The starting design is an antibody Fv that sits across the strands and loops of a bacterial DUF2283 domain-containing protein. All structures and binding changes here are computed predictions, not measurements.

Target: MAEKLIFKYDREADILHIDKCLPYAEQESEEMGDDVVARLNPHTNEIENLEVLFFSARLLRNELLELPVIAEFQFAGRQVSGLAGH

Starting design: VH: EVQLVESGGGLVQPGGSLRLSCAASGFTFSDYIMHWVRQAPGKGLEWVAYIWPGYDSTYYADSVKGRFTISADTSKNTAYLQMNSLRAEDTAVYYCARPGDPGYIIYRGFAYWGQGTLVTVSS VL: DIQMTQSPSSLSASVGDRVTITCRASQSIRVYLAWYQQKPGKAPKLLIYSASVLQSGVPSRFSGSRSGTDFTLTISSLQPEDFATYYCQQTHVMPPTFGQGTKVEIK

Predicted structure:
Amino acid sequence: MAEKLIFKYDREADILHIDKCLPYAEQESEEMGDDVVARLNPHTNEIENLEVLFFSARLLRNELLELPVIAEFQFAGRQVSGLAGH
Amino acid sequence: EVQLVESGGGLVQPGGSLRLSCAASGFTFSDYIMHWVRQAPGKGLEWVAYIWPGYDSTYYADSVKGRFTISADTSKNTAYLQMNSLRAEDTAVYYCARPGDPGYIIYRGFAYWGQGTLVTVSS
Amino acid sequence: DIQMTQSPSSLSASVGDRVTITCRASQSIRVYLAWYQQKPGKAPKLLIYSASVLQSGVPSRFSGSRSGTDFTLTISSLQPEDFATYYCQQTHVMPPTFGQGTKVEIK
């Protein structure tokens, strides 16, 4: 079963967390600009977590939220019902 | 109510060993990372180690790496700090501490602390 | 490791005074800074996290602010129960290092 992308909003700190995996101590951290912090796998440099600071203010400014990442979307755990070719 | 209670502190000779316990209640133990923080007499705070009990994930300060082992027993809601090869500079009050938010290591700081247990390393 | 440098190391103040304590990070920690209060013989108490967010149950006379890598804890009107030692802590990356502390004493 593929890992789901998890979104958590910390309302009090105004931080949107976007997680591919649970955070861990060995991750590298990088400021991505525009108040976005990335947590990286220290061996592959893949982005594992994003933290979007001042999130609600972006929504109020009627601006596009652009994350500095390339992503592929795939349904988690999806199967073709009825198994094609039977 | 969240409660953290340390025990197991005492007087020990250099080179000796001691095991500290942190009994936790009032929250889902496996959801939170548990930390140890120490304070030498009259000195500031020093982070020591953490464990994420549900995932058996650990991390150590360089000053204790190789000498201390953090562990947890989720059936007892208890974290442990096994301290080996103790030195005079390990003399401190040892606190267990928990972040305010589940699933994150530290970014909200330590919202809950025990009362501490004193470890004295002296000949 | 990120070094956290607090100033002053101690100060004397009277009840009702405005007190300001500063903490400087050796590199960017964004907003990830906590402030603690500690009284003798007691565990630290979290006051502020994420530089400026008041922990539940903390009086509104406490506030925090950030300018780059400089962080400030302000007590707008010092109360008798506020005489204590204050610590900052960076909460951005491991290990979560503390400042050396600032002791606030009765003048």
């Amino acid at each position: 079963m593929a890992e789901k992308l998890i979104f958590k909003y910390d309302r009090e700190a105004d931080i949107l967390h976007i997680d591919k995996c649970l955070p861990y101590a060995e991750q590298e951290s990088e400021e991505m600009g525009d108040d976005v912090v990335a947590r990286l796998n220290p061996h592959t440099n893949e982005i594992e977590n994003l933290e979007v600071l001042f999130f609600s203010a972006r929504l109020l400014r009627n601006e596009l939220l652009e994350l500095p990442v390339i992503a592929e979307f795939q349904f988690a755990g999806r199967q073709v019902s009825g198994l094609a070719g039977h | 109510e969240v409660q953290l209670v340390e025990s197991g502190g005492g007087l020990v000779q250099p080179g000796g060993s001691l095991r500290l316990s942190c009994a936790a209640s009032g929250f889902t133990f496996s959801d939170y990372i548990m930390h140890w923080v120490r304070q030498a007499p009259g000195k500031g705070l020093e982070w020591v180690a953490y464990i994420w009990p549900g995932y058996d994930s650990t991390y150590y300060a360089d000053s204790v790496k190789g000498r201390f082992t953090i562990s947890a027993d989720t059936s007892k809601n208890t974290a442990y700090l096994q301290m080996n090869s103790l030195r005079a500079e390990d003399t401190a009050v040892y606190y267990c501490a928990r972040p305010g938010d589940p699933g994150y290591i530290i970014y909200r700081g330590f919202a809950y602390w025990g009362q501490g247990t004193l470890v004295t390393v002296s000949s | 490791d990120i070094q956290m440098t607090q100033s002053p190391s101690s100060l004397s103040a009277s009840v009702g005074d405005r007190v300001t304590i500063t903490c400087r990070a050796s590199q960017s920690i964004r907003v990830y800074l906590a402030w603690y209060q500690q009284k003798p013989g007691k565990a630290p108490k979290l006051l502020i996290y994420s530089a400026s967010v008041l922990q539940s149950g903390v009086p509104s006379r406490f506030s925090g602010s950030r300018s780059g890598t400089d962080f400030t804890l302000t007590i707008s009107s010092l109360q008798p129960e506020d005489f204590a030692t204050y610590y900052c802590q960076q909460t951005h990356v491991m290990p979560p290092t503390f400042g050396q502390g600032t002791k606030v004493e009765i003048k």

Binder residues carry H: (heavy) or L: (light), target residues have no prefix, and numbering is sequential along each chain. CDR-H3 lies over the stretch from K8 to Y24, CDR-H2 meets the loop from L22 to E26, and the light chain reaches E31, R39 and F54. Each step modifies the parent sequence, the best design so far.

## Step 1: Shifting charges

H:R108P removes salt bridges to D10 and E12, while L:Y49E, L:S50K and L:V93G replace residues that only graze the target. The predicted loss is large, and the variant cannot be placed reliably. Losing a positive charge and adding a negative one near E12 probably suits this acidic patch poorly.

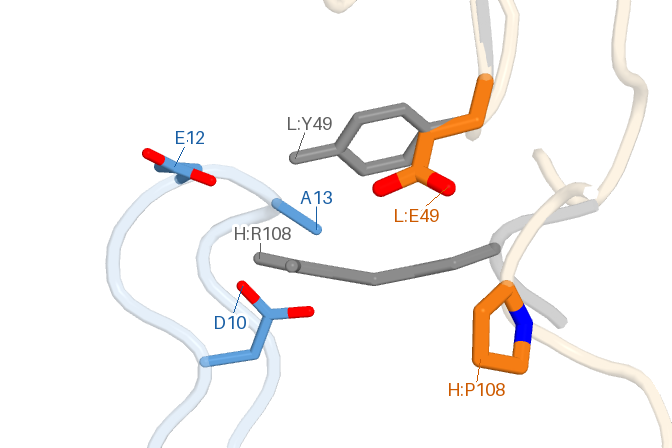
H:R108P and L:Y49E overlaid on the parent pose near D10, E12 and A13, with old side chains gray, new ones orange and target residues blue. The close-ups each come from a single predicted structure, whose polar contacts are dashed; the discussion ignores those that don't recur across predictions.

## Step 2: Moving an arginine

H:Y107R replaces a tyrosine that hydrogen-bonds to D10 and H17, and H:R108L removes the neighboring salt bridges. A large predicted loss follows, with no dependable pose. An arginine one position earlier apparently cannot stand in for the original pair.

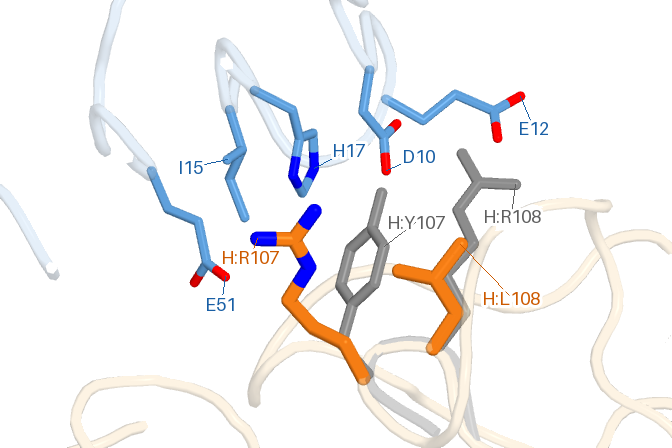
H:Y107R and H:R108L overlaid on the parent pose near D10, E12 and H17.

## Step 3: Three tyrosines and a threonine

H:Y50T, H:Y104E and L:Y32F replace hydrogen-bond partners of the A25 backbone, D19 and E51, respectively, while H:T58L alters a marginal contact with E26. Together they bring a large predicted loss. The pose is uncertain, but lost tyrosine hydroxyls and a glutamate near acidic D19 are plausible causes.

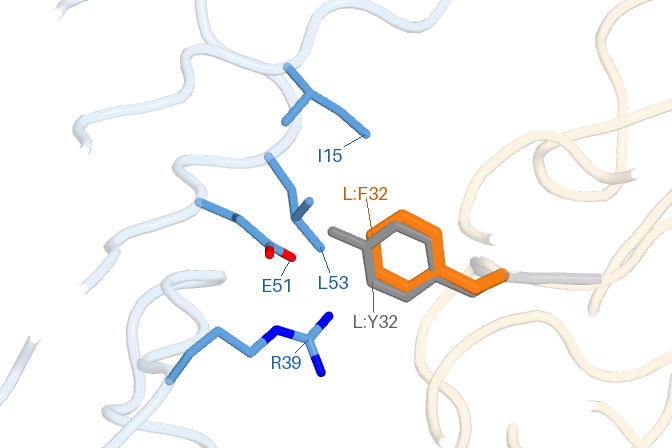
L:Y32F overlaid on the parent pose near I15 and E51.

## Step 4: A ring in CDR-L1

L:R30F replaces an arginine that forms salt bridges with E31 and D35. The result is a predicted gain, and this becomes the parent sequence. The phenylalanine rests against E31, V37 and L53, although L:S28 loses its hydrogen bond to E31. Covering hydrophobic surface may be worth more here than salt bridges that compete with water.

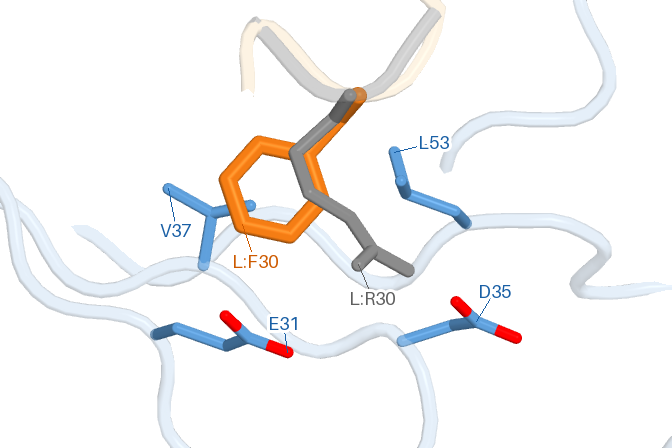
L:R30F beside E31, D35, V37 and L53.

## Step 5: Aromatics in CDR-H3

H:G103Y adds a side chain where glycine brushes P23, and H:I105F enlarges a residue lying against Y24. The pair earns a predicted gain and is carried forward. H:Y103 reaches K8, while H:F105 spans P23, Y24 and A25, so broader packing is the likely benefit.

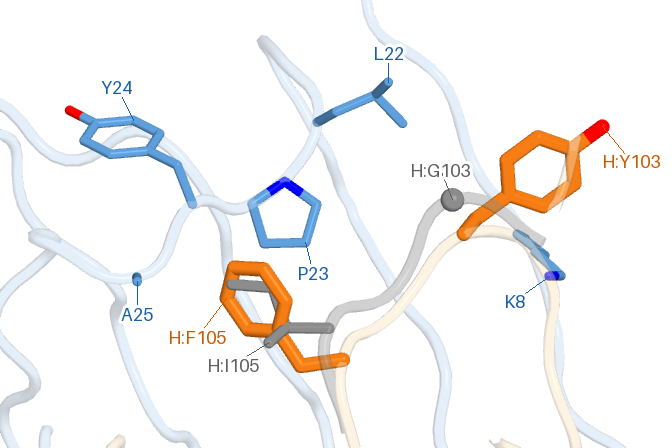
H:G103Y and H:I105F with K8 and the loop from L22 to A25.

## Step 6: Glycine in CDR-L3

L:M94G removes a side chain resting on A25. This gives a predicted loss. The glycine makes a backbone-to-backbone hydrogen bond with A25, and H:I106 picks up P23 and Y24, but H:Y55 leaves L22 while H:Y104 and H:F105 leave P23. The lost packing may outweigh the new contacts.

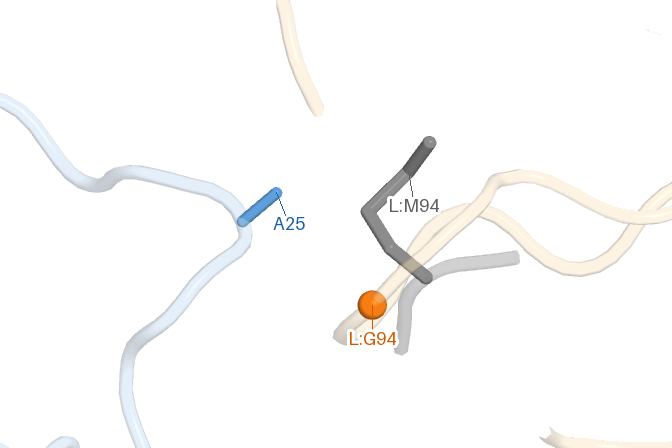
L:M94G beside A25.

## Step 7: Across three loops

H:Y107N and H:R108H replace the pair holding D10, E12 and H17. L:F30K removes the ring on E31 and V37, and L:S50I alters a faint contact with A13 and I15. The outcome is a large predicted loss without a trustworthy pose. As in step 2, disrupting the CDR-H3 pair is a reasonable suspect.

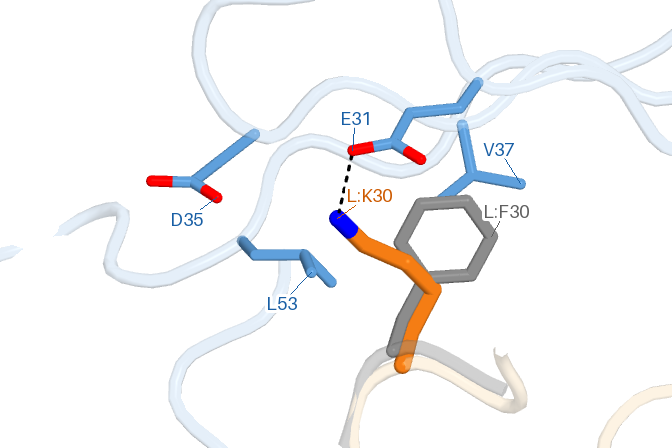
L:F30K near E31, D35, V37 and L53.

## Step 8: Smaller side chains

H:Y50V shortens a residue on A25, and H:Y107T shortens one on D10, I15 and H17. Predicted binding suffers a large loss. The valine has no stable contact, the threonine only skims R39, and H:Y104 lets go of D19 and P23. Both replacements seem too short to fill the tyrosines' places.

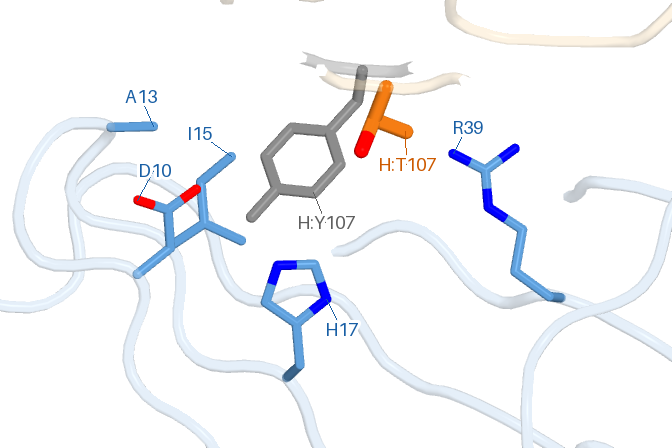
H:Y107T with D10, I15, H17 and R39.

## Step 9: Two light-chain contacts

L:V53N makes a residue touching E12 polar, and L:M94V puts a branched side chain at the A25 contact. A predicted loss results. The asparagine hydrogen-bonds to the E12 backbone and the valine still meets A25. The cost may lie elsewhere: H:D101 loses a salt bridge to K8, and H:Y104 trades D19 and P23 for D10.

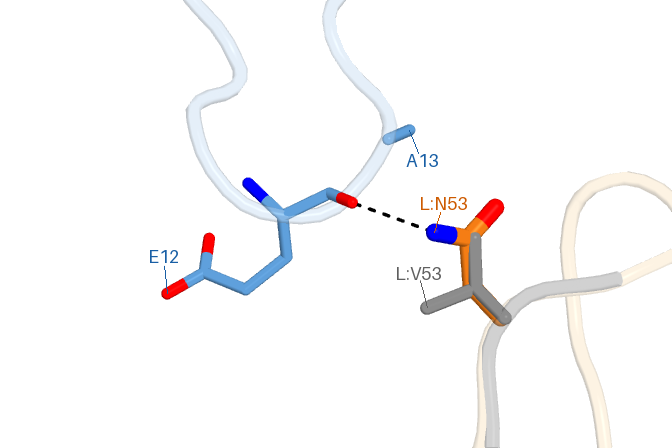
L:V53N beside E12 and A13.

## Step 10: One extra carbon

L:V93I lengthens a residue at the fringe of S29 and R39. Predicted binding is essentially unchanged, so the parent sequence stays. The isoleucine touches the same residues just as lightly.

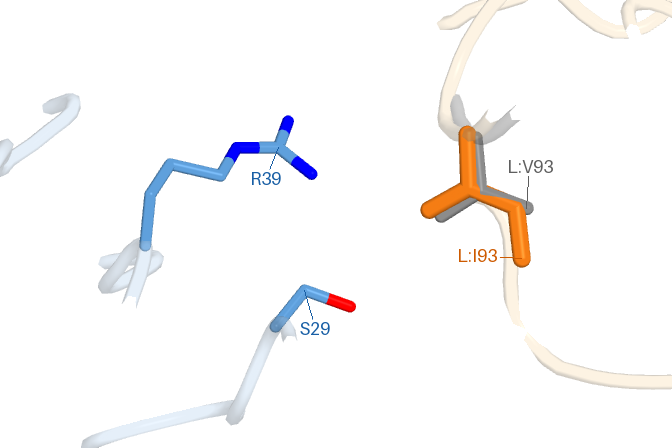
L:V93I near S29 and R39.

## Step 11: Two tryptophans

H:Y107W enlarges the ring on D10, I15 and H17, while L:V31W adds bulk against L53 and F54. The predicted loss is large. L:W31 keeps its partners, but H:W107 lies against H17, P23, R39 and E51 without the tyrosine's hydrogen bonds. H:Y104 also loses its bond to D19, suggesting that bulk cannot replace this polar network.

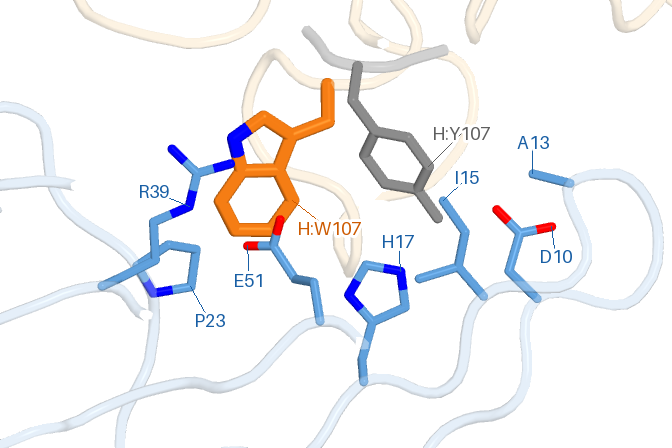
H:Y107W among D10, H17, P23, R39 and E51.

## Step 12: Revisiting earlier positions

H:Y103G and H:F105I remove the rings on K8 and the P23 loop. L:F30H changes the ring on E31 and V37, and L:V93I returns near S29. The combination shows a predicted loss. L:H30 covers E31, V37 and L53, and L:I93 stays peripheral, but H:G103 misses K8 and H:I105 misses A25. Thinner CDR-H3 packing is the likely cause.

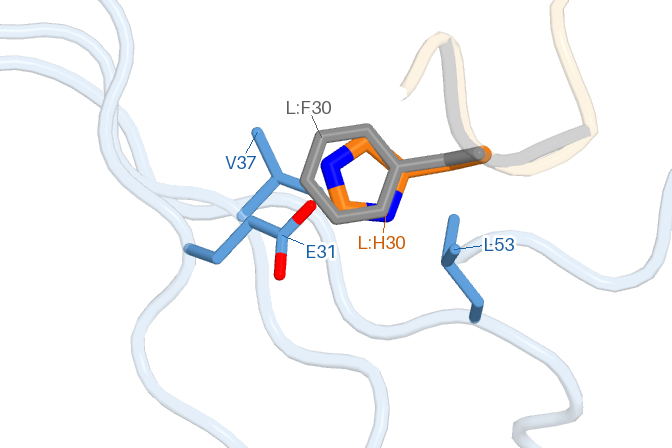
L:F30H with E31, V37 and L53.

## Step 13: Heavy-chain rings

H:W52F changes the contact with L22, and H:F105I the one with P23 through A25. H:Y104I and H:Y107N replace the tyrosines bonded to D19, D10 and H17. This produces a predicted loss. H:F52 keeps L22 and H:I105 keeps P23 and Y24, whereas H:I104 and H:N107 hardly reach the target, which points toward the missing tyrosines.

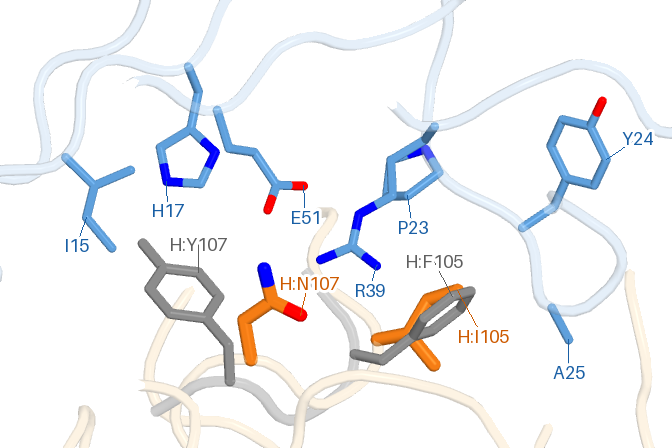
H:Y107N and H:F105I near H17, P23, Y24 and R39.

## Step 14: Tyrosine in CDR-H2

H:W52Y swaps the ring on L22, joined by H:F105I at the P23 loop, L:F30H at E31 and V37, and L:V93I near S29. The prediction is about level, and the parent sequence is retained. H:Y52 holds L22, and the others sit as in step 12. That comparison suggests H:Y103 matters, although H:W52Y could also be compensating.

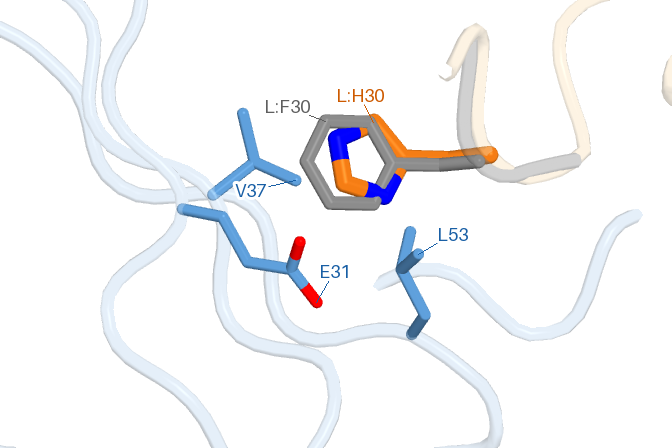
L:F30H beside E31, V37 and L53.

## Step 15: Substitutions in both chains

H:I33Y and H:F110L change residues with no lasting target contact. They accompany L:V93I, at the edge of S29 and R39, and L:M94G, which removes the side chain on A25. The set delivers a predicted gain and is kept.

L:I93 and L:H92 now pack against S29, and L:G94 hydrogen-bonds to the A25 backbone. H:Y104 gains L22 as H:Y55 loses it, while H:Y33 just brushes P23 and H:L110 stays off the target. Neither light-chain substitution helps alone, so the combination may seat the loops differently, but the contacts do not single out a cause.

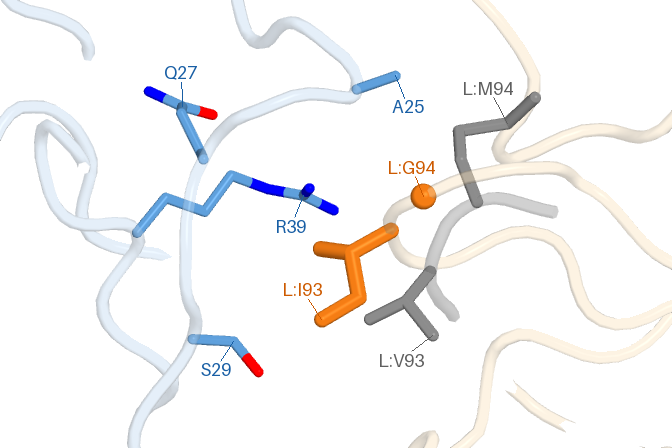
L:V93I and L:M94G with A25, Q27, S29 and R39.

## What this target wants

The best design comes from step 15, with a large predicted gain over the start and a moderately confident interface. It carries H:I33Y, H:G103Y, H:I105F, H:F110L, L:R30F, L:V93I and L:M94G.

Final design: VH: EVQLVESGGGLVQPGGSLRLSCAASGFTFSDYYMHWVRQAPGKGLEWVAYIWPGYDSTYYADSVKGRFTISADTSKNTAYLQMNSLRAEDTAVYYCARPGDPYYFIYRGLAYWGQGTLVTVSS VL: DIQMTQSPSSLSASVGDRVTITCRASQSIFVYLAWYQQKPGKAPKLLIYSASVLQSGVPSRFSGSRSGTDFTLTISSLQPEDFATYYCQQTHIGPPTFGQGTKVEIK

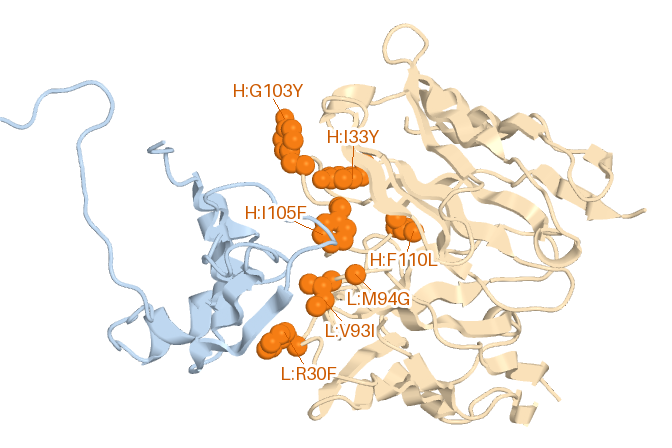
The final complex, with the target pale blue, the binder pale orange and side chains that differ from the start as orange spheres.

The predictions favor a polar core in CDR-H3: H:Y104 bonded to D19, H:Y107 to D10 and H17, and positively charged H:R108 against D10 and E12. Every variant replacing any of these shows a predicted loss, though always alongside other substitutions.

Around that core, they favor rings: H:F105 over P23 through A25, H:Y103 (now against L22), and L:F30 over E31 and V37, where histidine also appears tolerable. H:Y50, L:Y32 and L:H92 supply hydrogen bonds to the A25 backbone, E51 and R39, respectively.

They argue against shrinking or enlarging the core tyrosines, removing the positive charge beside D10 and E12, or accepting a new hydrogen bond at the expense of CDR-H3 contacts. L:G94 is favored only in the company of the other step 15 substitutions.